The target is a bacterial YbaK/aminoacyl-tRNA synthetase-associated domain-containing protein: MTPECASRTEWIPGISRIPAMPIHPSVAAELERLGIEYESMEIDPTLSDTARFCEAYGVPLDRSANAILVASRQPESHRVLCCLLATTRLDVNGTVRRRLGVRKASFAPAEETREITGQEIGGVTVFAMPEGVPIWIDSRVMEKDWVIVGAGRRDAKIRLDPRQLAGLDDYEVVEGLARD

The starting design is a 75-residue minibinder: NKTYMDALERFEEEFNTYIRLAGIDGVEATVDEDGARLIIEDGVDDDDREGMKSLFRVILEQALEEYERRQAAAQ

Here is the predicted structure of the unmutated complex.
């Protein structure tokens, strides 16, 4: 028996109850499948807004990595999940549009995002994306030694080392995905 | 922070933050005692307008559901 296995058990001491699972089941399943080490955080869902969350929980804004689903229809229909630091904004009109090779790109409608991801708006994350939805990560995210990402639910977040995102099935690190 | 108006203000902040992160111009939400409004400038594309209305409705629904759940828990 290796010591590593023994050290990863319950973090809630002395309680006979099974701990509540704070993150979306599909996200948890993918984290386990990929062997990603992470910490989950239960949050007040009224604080799911990034700025409110960071202030309330003492997280620097440049450690929050948000995910936004982008859509295009012409000349081809594409969907791409974009991940960027909360101190930046997505370059939809430039980098995303050009990389997709389309005339127009925009964020996906909220109902479509919920249908495609199975996740709550405000909790969307890079994990558990369906086949055919590539993941583009702004290079600034990968420069951090830890980030906060969504957990698929409005009442939870995940802290992790973003170098582990290299294990995602369909991902690409993109310089200039986001701008100041 | 338990009032209906507080829930609308939290919605307003969440919606406008999302719009900023998504790099979208010409759209904002405002709130007052009578409710929430979505403001979209004339130059915004029809497809983007549909997406903004969708986002507005979903985030507002989520905020009001959280308000209602919190009111029920306080009883």
């Amino acid at each position: 028996m290796t010591p590593e296995c023994a050290s990863r058990t319950e973090w809630i001491p002395g309680i006979s109850r099974i701990p509540a699972m704070p993150i979306h089941p599909s996200v948890a399943a993918e984290l386990e499948r990929l062997g990603i080490e992470y910490e989950s955080m239960e949050i007040d869902p009224t604080l799911s807004d990034t700025a409110r969350f960071c202030e309330a929980y003492g997280v620097p804004l440049d450690r929050s990595a948000n995910a936004i689903l982008v859509a295009s229809r012409q000349p081809e229909s594409h969907r791409v999940l974009c991940c960027l630091l909360a101190t930046t904004r997505l370059d939809v009109n430039g980098t995303v549009r050009r990389r997709l090779g389309v005339r127009k790109a925009s964020f996906a409608p909220a109902e479509e995002t919920r249908e495609i991801t199975g996740q709550e708006i405000g909790g969307v994350t890079v994990f558990a994306m369906p086949e055919g939805v590539p993941i583009w990560i702004d290079s600034r995210v990968m420069e951090k030694d830890w980030v906060i990402v969504g957990a698929g639910r409005r009442d939870a977040k995940i802290r992790l080392d973003p170098r582990q995102l290299a294990g995602l099935d369909d991902y690409e690190v993109v310089e200039g995905l986001a701008r100041d | 922070n338990k009032t209906y108006m507080d829930a609308l203000e939290r919605f307003e902040e969440e919606f406008n933050t999302y719009i900023r992160l998504a790099g979208i111009d010409g759209v904002e939400a405002t709130v007052d005692e009578d409710g929430a409004r979505l403001i979209i400038e004339d130059g915004v594309d029809d497809d983007d307008r549909e997406g903004m209305k969708s986002l507005f409705r979903v985030i507002l629904e989520q905020a009001l559901e959280e308000y209602e759940r919190r009111q029920a828990a306080a009883q």

The site is largely made of loops. Target F107 and I121 offer nonpolar surface, while D49, R52, K104, E111 and R154 supply charges. The binder meets them mainly with two helices. All structures and outcomes here are computed by a structural model, and though plausible, they have not been tested. Each design is made from, and compared with, the best so far, called the incumbent.

E13→D, in the binder's first helix, gives a poorer predicted binder than the start. Both side chains form a salt bridge with target R52, and the shorter aspartate also escapes the like charge of target D49. The contacts do not explain the decline.

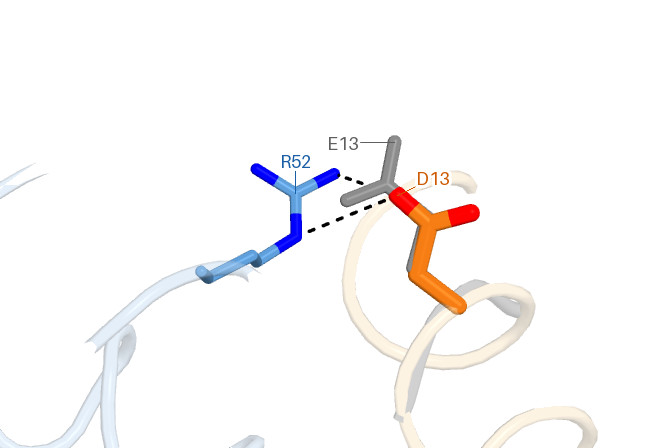
E13→D beside target R52, with the old side chain gray, the new one orange and the target's residues blue. Dashes in these pictures mark polar contacts in a single prediction; the text counts only contacts that most of the models share.

The design R10→V/S54→K, with a mutation in each helix, is also a poorer predicted binder. Valine still touches target R52 but lacks arginine's hydrogen bond to target T46. Serine rests against target P109 and hydrogen-bonds to E111 and the A110 backbone, whereas lysine only grazes E111. Binder R57 loses its salt bridge to target E111 too. Either mutation could be responsible.

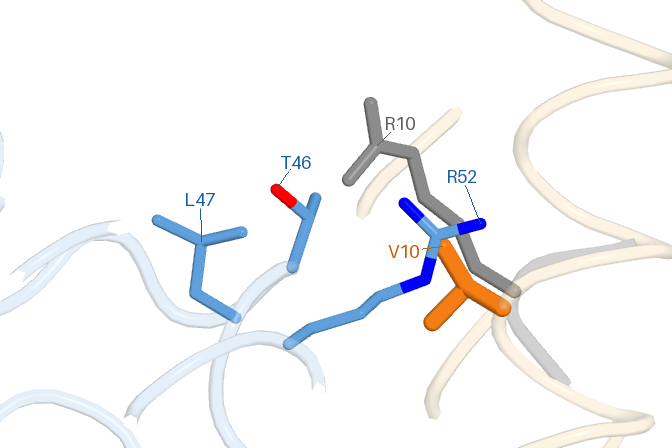
R10→V with target T46, L47 and R52.

L21→G, near the end of the first helix, yields a much poorer predicted binder. Leucine lies against target N66 and A86, its backbone hydrogen-bonded to that of target L90. With glycine, the binder cannot be placed reliably. Removing the side chain probably costs both packing and the helical rigidity that positions this bond.

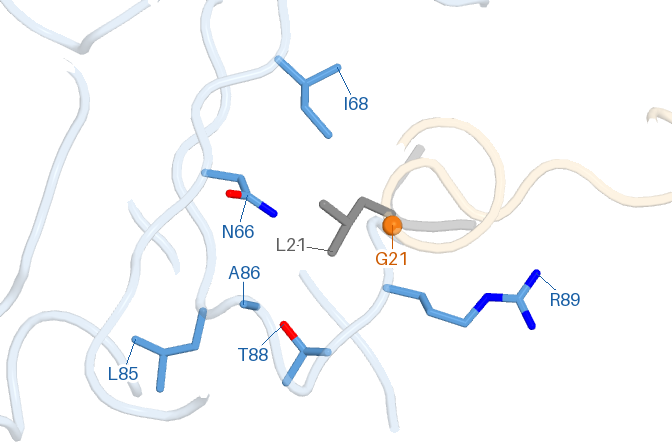
L21→G among target N66, I68, L85, A86, T88 and R89.

With S54→T/E66→K, both in the second helix, the design is a far poorer predicted binder. Its placement is too uncertain to reveal new contacts. Threonine adds a branch where serine fits against target P109 and A110, and lysine reverses a charge that pairs with target R154.

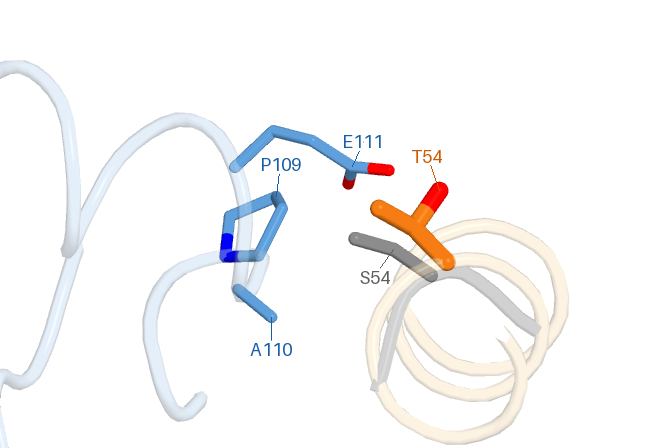
S54→T, laid onto the earlier design's pose, with target P109, A110 and E111.

E66→K alone makes a poorer predicted binder, though by less than the pair. Lysine keeps the contact with target P45 but forfeits the salt bridge to target R154, a likely cause. The milder decline suggests that threonine at binder position 54 adds to the pair's penalty.

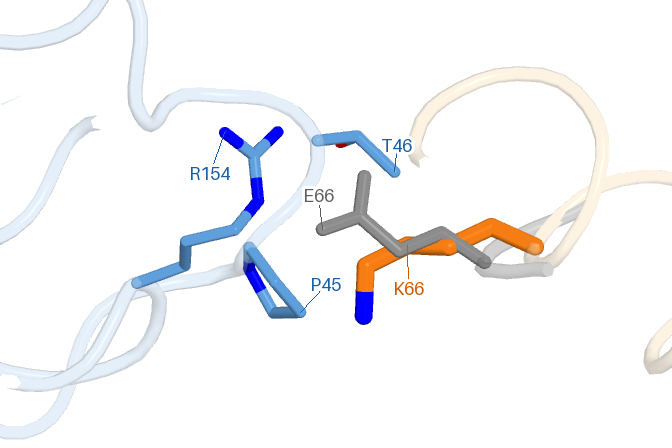
E66→K near target P45, T46 and R154.

Mutating neighbors in the second helix, S54→R/L55→W, produces a poorer predicted binder. Tryptophan extends leucine's contact with target F107 to P109, A110 and I121, and hydrogen-bonds to the target A108 backbone. Arginine, however, loses serine's hydrogen bonds, and binder I59 leaves target I121. The effects cannot be separated, but a broader footprint is evidently no guarantee of improvement.

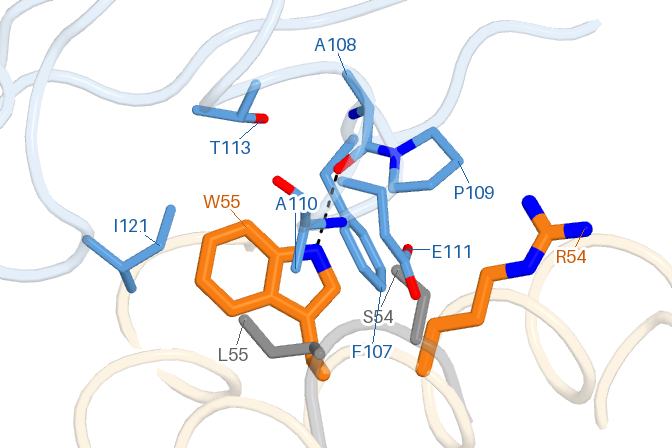
S54→R/L55→W with target F107, A108, P109, A110, E111 and I121.

S54→N is a poorer predicted binder as well. Asparagine hydrogen-bonds to the backbone of target A110 and E111 but loses the contact with P109. This isolated change suggests that the position needs serine's compact fit as well as its polarity.

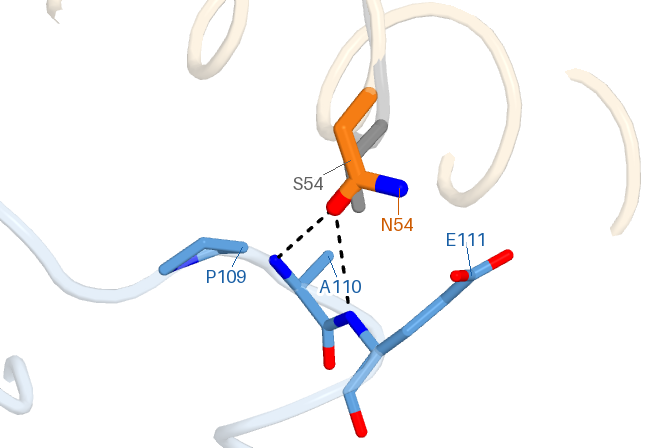
S54→N beside target P109, A110 and E111.

R10→A, in the first helix, gives a far better predicted binder. Arginine hydrogen-bonds to target T46 but holds its positive charge close to target R52. Alanine gives up that bond and touches R52 without repulsion, which probably explains the gain. Along the helix, binder I19 and A22 now meet target F107, while binder M52 draws away from it. Valine also removes the charge, so its earlier result may reflect its branched shape or the accompanying S54→K. The alanine design becomes the incumbent.

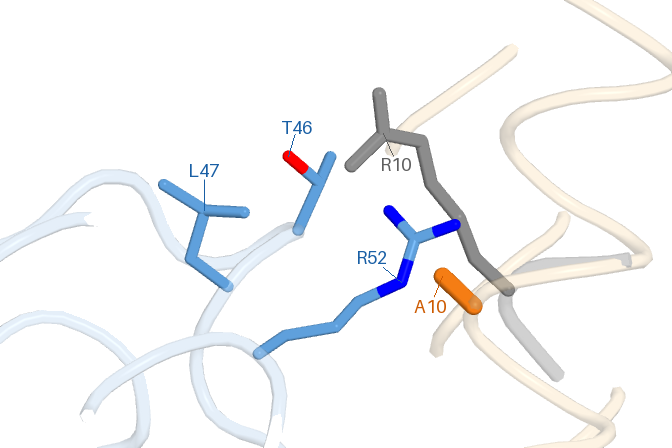
R10→A with target T46, L47 and R52.

A22→L, at the end of the first helix, is neither a better nor a poorer predicted binder. Leucine touches target F107 as alanine does, but binder Y18 and I19 lose contact with that ring. The larger residue appears merely to redistribute the packing, and A22 stays.

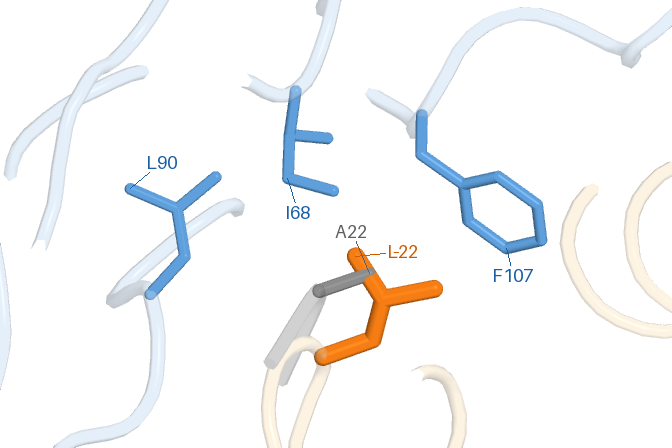
A22→L near target I68, L90 and F107.

In the second helix, V58→Y makes a much poorer predicted binder. Valine nestles among target A110, E111, R114 and I121. Tyrosine keeps all but E111, and binder S54 loses its hydrogen bond to that same residue. The aromatic ring is probably too bulky for this niche.

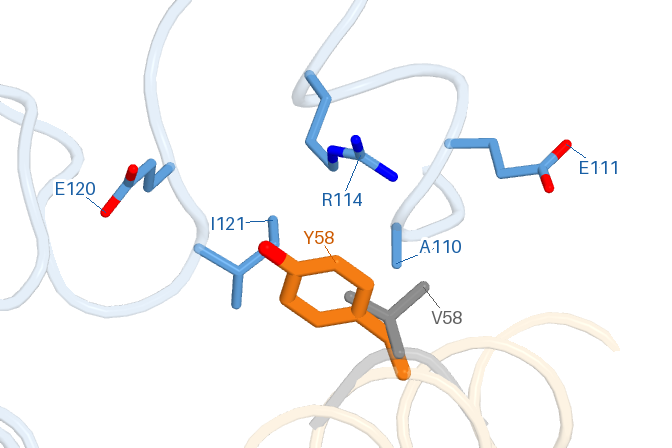
V58→Y among target A110, E111, R114, E120 and I121.

The charge reversal E14→K, in the first helix, results in a poorer predicted binder. Glutamate contacts target D49 and forms a salt bridge with target R154. Lysine instead touches target T50 and hydrogen-bonds to target S48 and the P45 backbone, while binder T17 loses its bond to target D49. As at binder position 66, an acidic partner for R154 seems preferable.

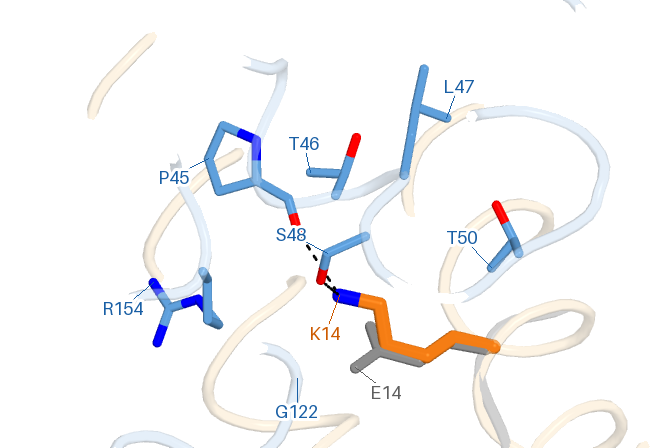
E14→K with target P45, S48, T50 and R154.

L21→Q leaves the design about as good a predicted binder as the incumbent, and is not carried forward. Glutamine preserves leucine's packing and backbone bond, adding hydrogen bonds to target N66 and the backbone of L85 and T88. These may only repay the cost of taking an amide out of water. Set beside glycine, this suggests that filling the space matters more than polarity.

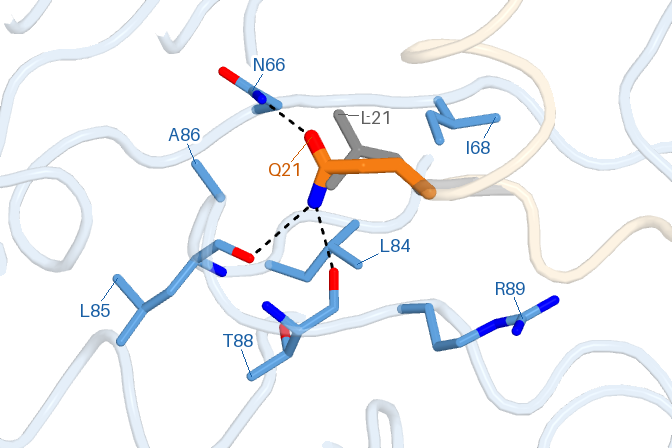
L21→Q among target N66, L85, A86 and T88.

E13→S likewise gives a comparable predicted binder. Serine surrenders the salt bridge with target R52 but replaces the like-charge approach to target D49 with a hydrogen bond, as binder T17 loses its own bond to D49. The changes plausibly cancel, and the incumbent stands.

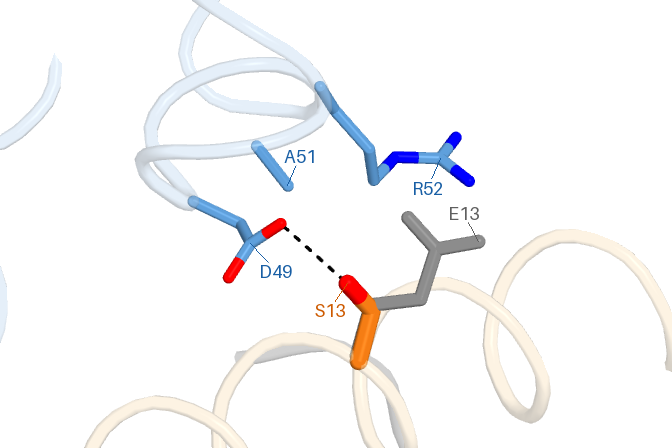
E13→S beside target D49, A51 and R52.

The combination I24→V/M52→A is a better predicted binder. In the loop after the first helix, valine maintains isoleucine's contact with target F107. In the second helix, methionine and alanine alike scarcely reach that ring. Binder D47 replaces D48 in a salt bridge with target K104, binder S54 gains a bond to the target E111 backbone, and binder L55 leaves F107. Smaller side chains may let the helix settle differently, but neither mutation can be credited alone. Both pass into the new incumbent.

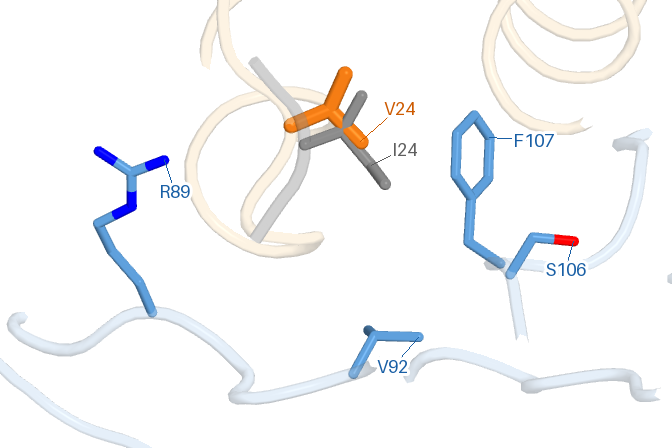
I24→V near target R89, V92, S106 and F107.

On this background, E13→S again makes an about equally good predicted binder. Serine hydrogen-bonds to target D49 and this time still touches target R52, though without the salt bridge. That bridge appears dispensable, but with no clear gain, E13 is retained.

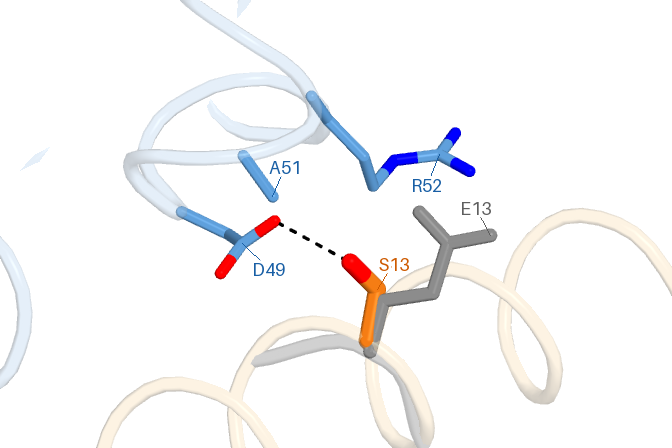
E13→S with target D49, A51 and R52.

A10→D/I19→H, both in the first helix, is no better and no poorer as a predicted binder. Aspartate forms a salt bridge with target R52, and histidine takes over isoleucine's contact with target F107. Elsewhere, binder D45 and D47 lose their salt bridges to target K104, perhaps offsetting the new attraction. Neither mutation is kept.

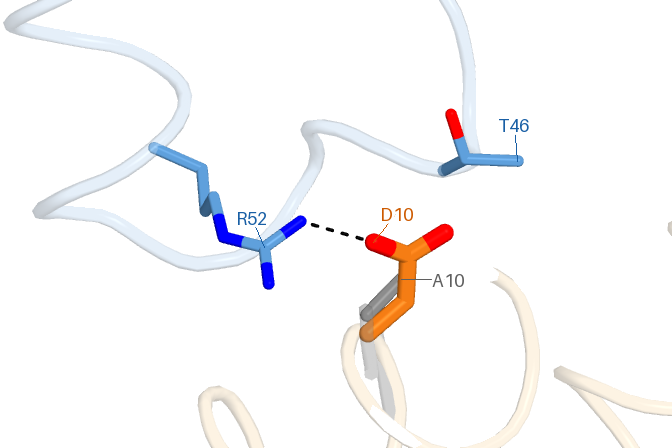
A10→D beside target T46 and R52.

Where the first helix meets the loop, A22→W/G23→Y produces a far poorer predicted binder. Tryptophan reaches target I68 as well as F107. Tyrosine lies against target R89 and R179, but glycine's backbone hydrogen bond to R89 disappears. Binder Y18 also parts from target F107, and binder L21 from target A86. Together, the large rings probably displace their neighbors, and the turn may need glycine's flexibility.

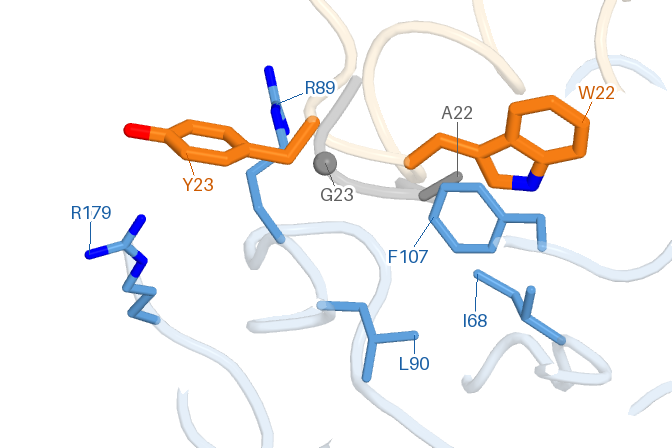
A22→W/G23→Y with target I68, R89, L90, F107 and R179.

The best design overall carries R10→A/I24→V/M52→A and is a far better predicted binder than the start: NKTYMDALEAFEEEFNTYIRLAGVDGVEATVDEDGARLIIEDGVDDDDREGAKSLFRVILEQALEEYERRQAAAQ

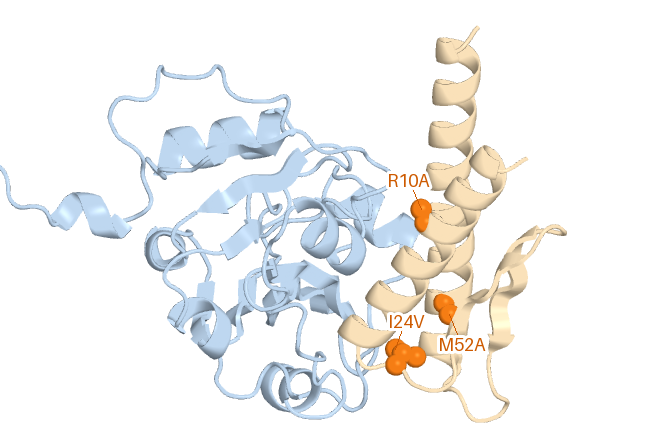
The whole final complex, with the target pale blue, the binder pale orange and the side chains that differ from the start as orange spheres.

The predictions favor a binder that surrounds target F107 with nonpolar side chains, here Y18, I19, A22 and V24, and meets target I121 with V58 and I59. Binder position 21 needs a side chain such as leucine or glutamine to fill the space by target N66 and A86. Position 54 does best with a small hydrogen-bonding serine, and position 58 with a compact valine.

They also favor glutamates at binder positions 14 and 66, near target R154, and a small residue without positive charge at position 10, opposite target R52. Position 13 accepts glutamate or serine more readily than aspartate. The choices to avoid in the binder are arginine at 10, lysine at 14 or 66, glycine at 21, and large aromatic rings at 58 or at 22 and 23 together.